Biochemist: Which surface does this minibinder cover on its target, the fucolectin tachylectin-4 pentraxin-1 domain-containing protein of Crassostrea gigas?

The target sequence is: MYKSFAIATCSKYVTVAYKRTTVLSGTLDSNHSSSLAVDGVTLCPQNSNLVAVSNWSPVPWLMIQLDTTYYIEKVVIYAGDGVYASQANDIEIAIDVYKYLCGGLYPGPTAGNDVILFMCPPGSRGSSVTIQKIASGYVYLGICEVEVYGF

The starting binder is: EEEFIDLEEILKKYREIKEELKGVNIDVEEVIKRLKRSMKKKGVKNPNKVRIRFYKDKNGELDVKIIPPPSVIPLTNEEHDILVKILKKIKEEQ

This is the structural model for those sequences.
């Protein structure tokens, strides 16, 4: 069976998360709002106002509300640099209200500006994506950018 | 290791140990009721159960995380901490 390679390369991989509505479970401050996770900036230096960061809490999460329902294939997480890097440790990716999990819990350790790929189960049809941090004690969740790929 | 616990188990343990918890200004019965209501409103498959996860902290001591689904009305830090104390008592008796 021959696949049309040209069709696959002409399919533009454009994240469906760009500038979508986002919600943090709680926000660190006005310089680290949830919308920074979908603003298209994938490199976030230490001490930059480019990272979405939760408040200090036991189970922080970031939700992206998509414009419609997609078959979601993968989610790509861009971590920040410096102290922001470890804020992307211990994360789990869910489609809708835990209807699908894309991979398992990612423990880290996350290096600065790491790019982390989460493959979703076949047929992961949904309209929201949530990143949740699940670790011992109180933590921050910090995400430089989230890309969501689906059709 | 993922685990789910029945919220009624937490309530039962709370009622057994609530005298040990005097001085805590948290209505645990109301917290559990609110959590069930919120999960049910958000369409959680089994709103009587909540995800928990056990850890060993840096000192080797037992730690526990109670993990409601995202979008459920969050527990405050104090509410989370009191539920963790109760969960630790349940684990110690197992």
């Amino acid at each position: 069976m021959y696949k049309s390679f040209a069709i696959a390369t002409c399919s533009k991989y454009v994240t469906v998360a760009y500038k979508r509505t986002t919600v943090l479970s709680g926000t660190l401050d006005s310089n680290h709002s949830s919308s920074l996770a979908v603003d298209g900036v994938t490199l976030c230096p230490q001490n930059s106002n480019l990272v979405a960061v939760s408040n200090w809490s036991p189970v922080p999460w970031l939700m992206i509300q998509l414009d419609t329902t997609y078959y979601i294939e993968k989610v790509v997480i861009y971590a920040g640099d410096g102290v922001y890097a470890s804020q992307a440790n211990d994360i789990e990716i869910a489609i809708d209200v835990y209807k699908y999990l894309c991979g398992g819990l990612y423990p880290g350790p996350t290096a600065g500006n790491d790019v982390i790929l989460f493959m979703c189960p076949p047929g992961s049809r949904g309209s929201s994506v949530t990143i949740q941090k699940i670790a011992s004690g109180y933590v921050y969740l910090g995400i430089c950018e989230v890309e969501v790929y689906g059709f | 290791e993922e685990e789910f616990i029945d919220l009624e188990e937490i309530l039962k343990k709370y009622r057994e140990i609530k005298e040990e918890l005097k001085g805590v200004n948290i209505d645990v019965e109301e917290v559990i009721k609110r959590l069930k209501r919120s999960m049910k409103k958000k369409g959680v498959k089994n709103p009587n159960k909540v995800r928990i996860r056990f850890y060993k902290d840096k000192n080797g001591e037992l730690d526990v995380k109670i993990i409601p689904p995202p979008s459920v009305i969050p527990l405050t830090n104090e509410e989370h901490d009191i539920l963790v104390k109760i969960l630790k008592k349940i684990k110690e008796e197992q």

Structural biologist: It covers several strands and neighboring loops, including target residues Pro58, Trp61, Glu92 and the stretch from Ile134 to Tyr138. All structures and binding effects here are computed, and however plausible, none is measured.

Biochemist: What does Glu2Gln + Ser71Leu do to the binder?

Structural biologist: Both are loop positions: Glu2 lies near the target's similarly charged Glu92, and Ser71 grazes its Trp61 and Met63. The pair is predicted to strengthen binding and is kept. Leu71 rests against those two hydrophobic residues, while Gln2 may relieve repulsion; either could be responsible.

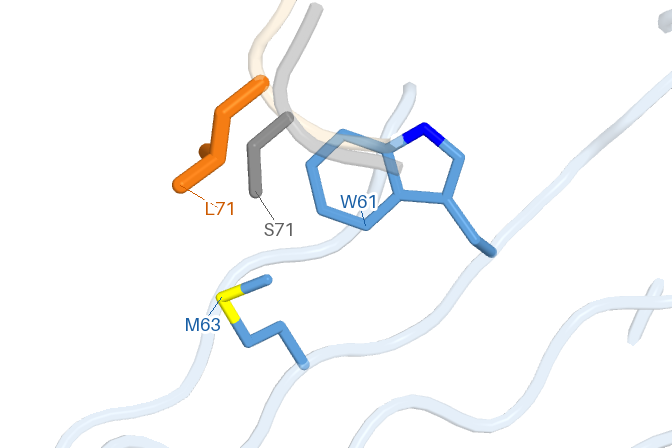
Ser71Leu beside Trp61 and Met63, with the old side chain gray, the new one orange and target residues blue. Here and below, any dashes link polar atoms that lie close in one sampled model; the text follows the consensus of the predictions, so the two can differ.

Biochemist: And Asp81Trp, in the third helix?

Structural biologist: Asp81 lies against the target's Tyr138 and hydrogen-bonds to it. This variant ranks lower than the best design so far. Tryptophan finds no lasting contact, so losing that polar pairing is the likely cost.

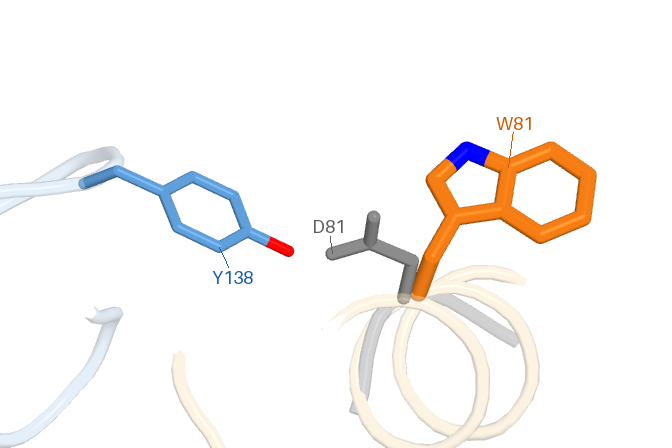
Asp81Trp beside target Tyr138.

Biochemist: What about Gln2Glu + Lys65Leu?

Structural biologist: Gln2 brushes target Leu101, while Lys65, on the third strand, hydrogen-bonds to the target backbone at Pro58, Ala135 and Gly137. Predicted affinity is far lower, and the binder cannot be placed reliably. Leucine's inability to form those bonds is a likely cause, though the restored negative charge may contribute.

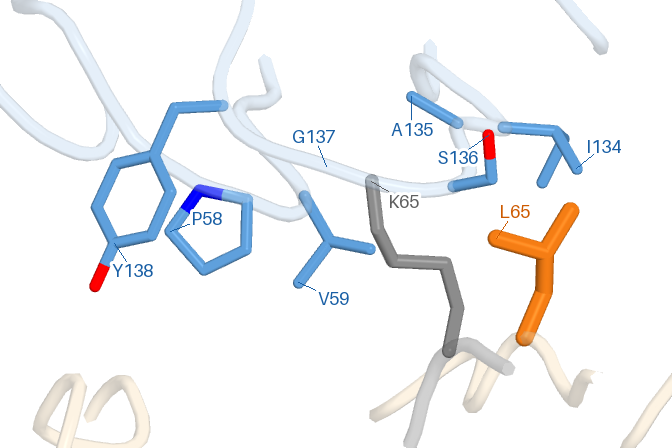
Lys65Leu near target Pro58, Ala135 and Gly137.

Biochemist: How does Pro69Val + Asn77Ile fare?

Structural biologist: The loop residue Pro69 meets target Tyr98. Asn77, in the third helix, leans on target Tyr138 and bonds to it through its own backbone. The predicted effect is negative. Val69 shifts to target Val97, and both Ile77 and binder Asp81 lose packing against Tyr138. Either substitution could be at fault.

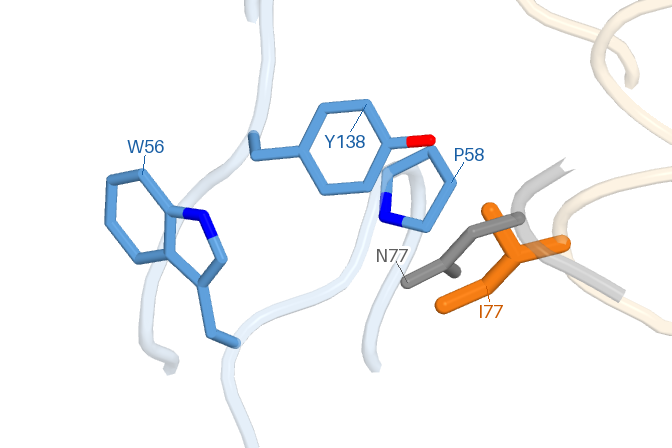
Asn77Ile near target Trp56, Pro58 and Tyr138.

Biochemist: What happens with Lys65Arg?

Structural biologist: Lysine has those bonds to the target's loop backbone. The substitution is expected to help, and it is carried forward. Arginine keeps only the bond to Gly137 but adds packing against target Val59, so its broader tip may fit better between the loops.

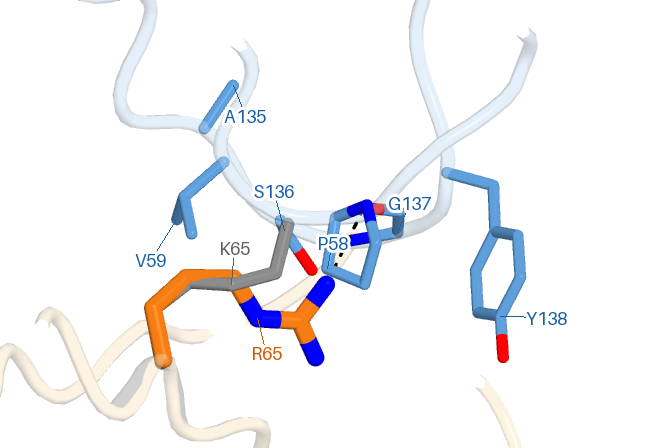
Lys65Arg near target Pro58, Val59 and Gly137.

Biochemist: And Arg51Lys?

Structural biologist: Arg51, on the second strand, forms a salt bridge with target Glu92. Lysine is predicted to weaken binding greatly, leaving no trustworthy binding arrangement. Charge alone seems insufficient; arginine's reach and forked hydrogen-bonding group probably matter.

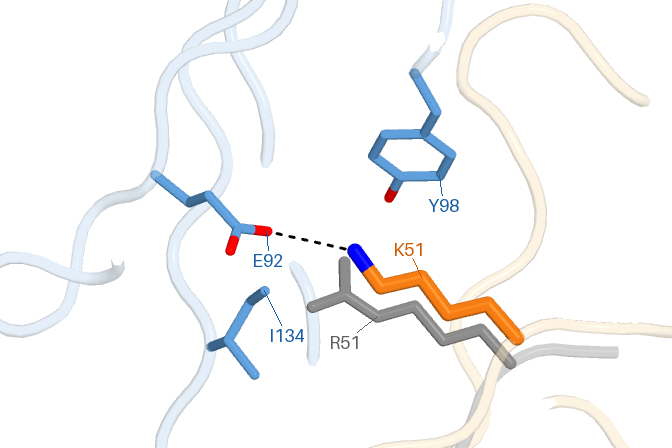
Arg51Lys near target Glu92, Tyr98 and Ile134.

Biochemist: What comes of Leu71Gly?

Structural biologist: In the best design so far, Leu71 sits against target Met63. Glycine ranks higher and is retained. It only skims target Trp61 and Met63, while binder Pro74 gains contact with target Ser25. Loop freedom may be worth more here than a hydrophobic side chain.

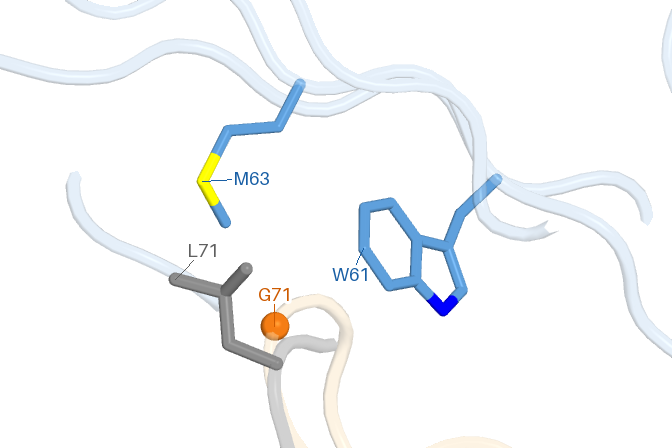
Leu71Gly beside target Trp61 and Met63.

Biochemist: How about Val44Trp + Arg65Gln?

Structural biologist: Val44, in a loop, has no stable target contact, whereas Arg65 nestles among target Pro58, Val59, Ala135 and Gly137. Together the substitutions are expected to hurt. Trp44 reaches target Val97 and Gln65 bonds to the Ala135 backbone, but binder Tyr55 and Asp63 lose hydrogen bonds to target Ile134 and Ser136. Neither substitution can be blamed alone.

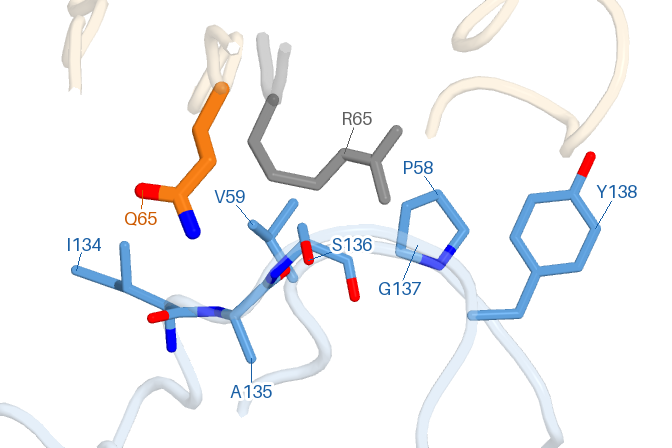
Arg65Gln near target Ile134, Ala135 and Gly137.

Biochemist: What does Ile67Gly + Asn77Leu do?

Structural biologist: Ile67, on the third strand, presses against target Ile134, and Asn77 hydrogen-bonds with target Trp56 and Tyr138. The variant ranks far lower, and its placement is uncertain. Removing a hydrophobic contact, loosening the strand or losing the polar amide could each contribute.

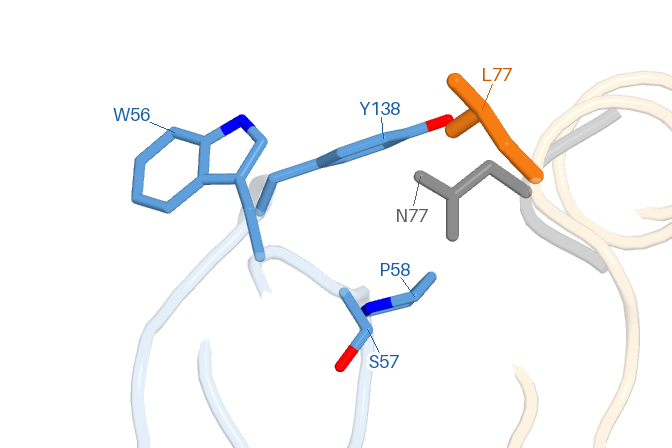
Asn77Leu, overlaid on the earlier design's pose, near target Trp56 and Tyr138.

Biochemist: And Arg53Ile, on the second strand?

Structural biologist: Arg53 makes only glancing contact with target Leu105 and Ile134. The predicted effect is strongly negative. Isoleucine still grazes Ile134, while binder Asp63 and Asn77 lose bonds to the target backbone. The cause may be indirect, since the local contacts hardly explain it.

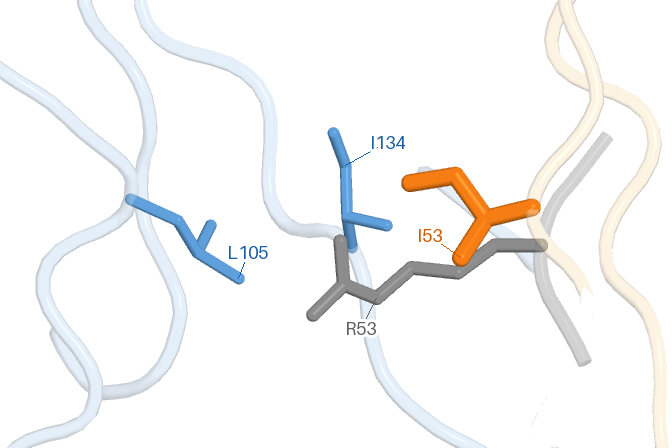
Arg53Ile beside target Leu105 and Ile134.

Biochemist: What about Val44Tyr?

Structural biologist: Val44 has no regular partner on the target. Predicted affinity is about the same, so valine stays. Tyrosine reaches target Val97, but that contact apparently adds little.

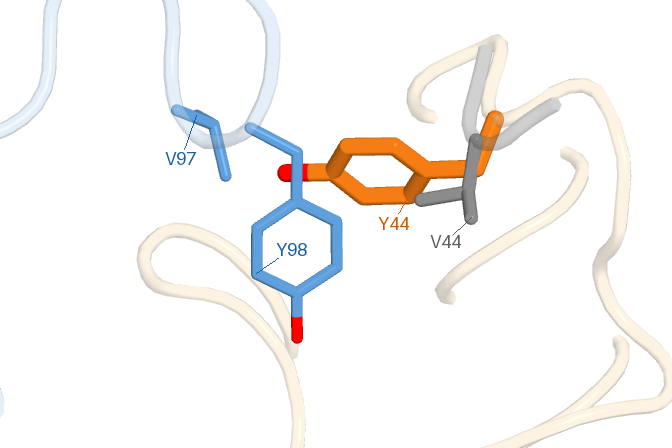
Val44Tyr near target Val97 and Tyr98.

Biochemist: How does His80Ala compare?

Structural biologist: His80, in the third helix, lies against target Pro58. Alanine is expected to hurt a great deal. It scarcely reaches the proline, and contacts gained elsewhere do not compensate, suggesting that the ring-against-ring fit matters.

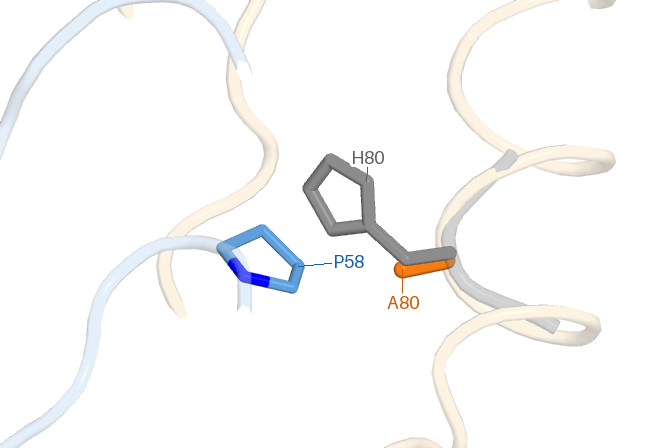
His80Ala beside target Pro58.

Biochemist: And Arg65Asn?

Structural biologist: Arg65 spans the target loops bearing Pro58 and Gly137. The variant ranks about level, and arginine remains. Asn65 touches target Val59 and Ile134 and bonds to the Ala135 backbone, so positive charge seems dispensable. Binder Tyr55 and Asp63 lose the same contacts as with Val44Trp + Arg65Gln, so those losses alone probably don't explain that earlier drop.

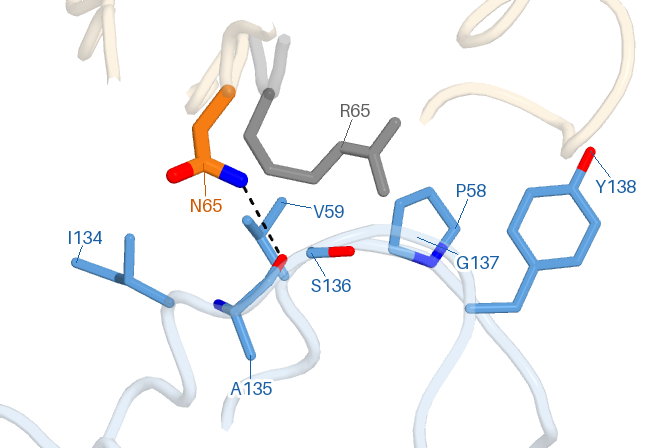
Arg65Asn near target Val59, Ile134 and Ala135.

Biochemist: What happens with Arg53Gln?

Structural biologist: Arg53, again, lightly touches target Leu105 and Ile134. Glutamine is predicted to weaken binding sharply. It brushes Ile134, while binder Tyr55 and Asp63 lose hydrogen bonds to the target. With both polar and hydrophobic replacements faring poorly, arginine's charge or length may support the surrounding interface.

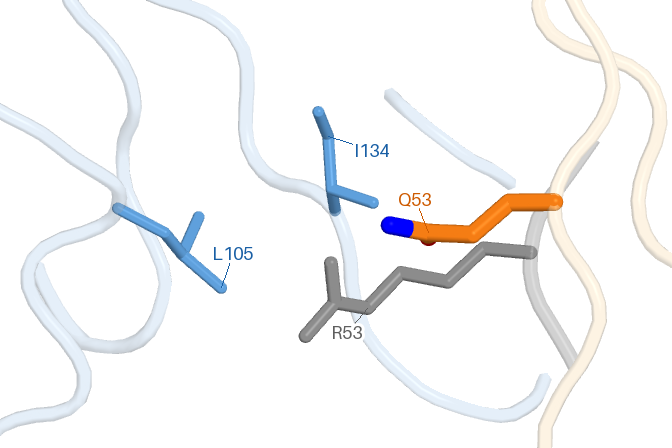
Arg53Gln beside target Leu105 and Ile134.

Biochemist: How about Asp57Ile + Pro68Ile?

Structural biologist: Asp57, on the second strand, skims target Ser136, and the loop residue Pro68 just reaches target Val59 and Gln132. Predicted affinity is higher, and both substitutions are kept. Ile57 stays marginal, while the Ile68 backbone hydrogen-bonds to Gln132, perhaps using the amide hydrogen that proline lacks. Binder Asn77 loses its hydrogen bonds to the target but gains contact with Pro58. The credit cannot be divided between the two.

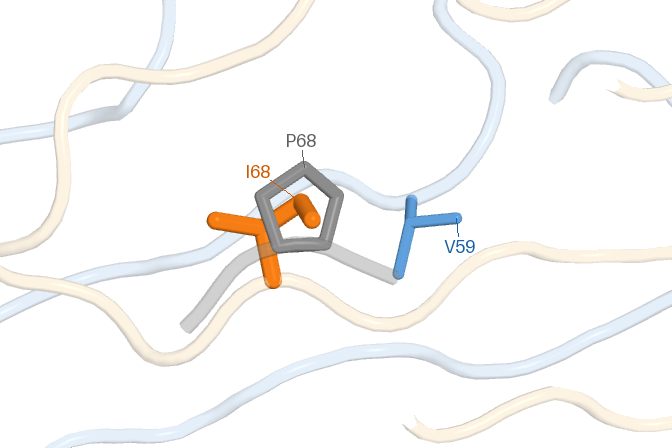
Pro68Ile beside target Val59.

Biochemist: Which design is best overall?

Structural biologist: The one carrying Glu2Gln + Asp57Ile + Lys65Arg + Pro68Ile + Ser71Gly. It ranks far higher than the start, with a confidently predicted interface.

Its sequence is: EQEFIDLEEILKKYREIKEELKGVNIDVEEVIKRLKRSMKKKGVKNPNKVRIRFYKIKNGELDVRIIIPPGVIPLTNEEHDILVKILKKIKEEQ

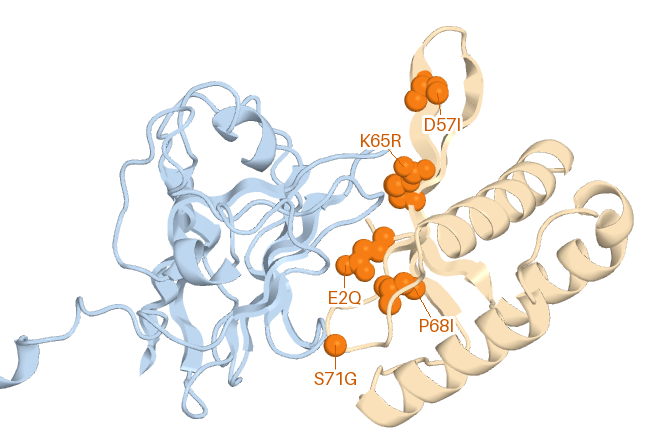
The final complex, with the target pale blue, the binder pale orange and side chains that differ from the start as orange spheres.

Biochemist: So what does this target want from a binder?

Structural biologist: On the binder's strands, the predictions favor Arg51 opposite target Glu92, and Arg53 despite its sparse contacts. Position 65 suits a hydrogen-bond donor that fits the target's loops, with arginine and asparagine about equal. Binder Tyr55, Asp63 and Ile67 hold the target stretch from Ile134 to Gly137, and binder Pro69 and Pro70 cover the patch around target Tyr98, though none of these is varied alone.

In the binder's helix, the predictions favor His80 against target Pro58, and small polar residues, Asp81 and possibly Asn77, against target Tyr138. In its loop, they favor glycine at 71 and perhaps a backbone able to hydrogen-bond at 68. Aromatic bulk at 44 shows no predicted benefit. The things to avoid are replacing Arg51 or Arg53, trimming His80, putting tryptophan at 81 and, probably, placing a purely hydrophobic side chain at 65.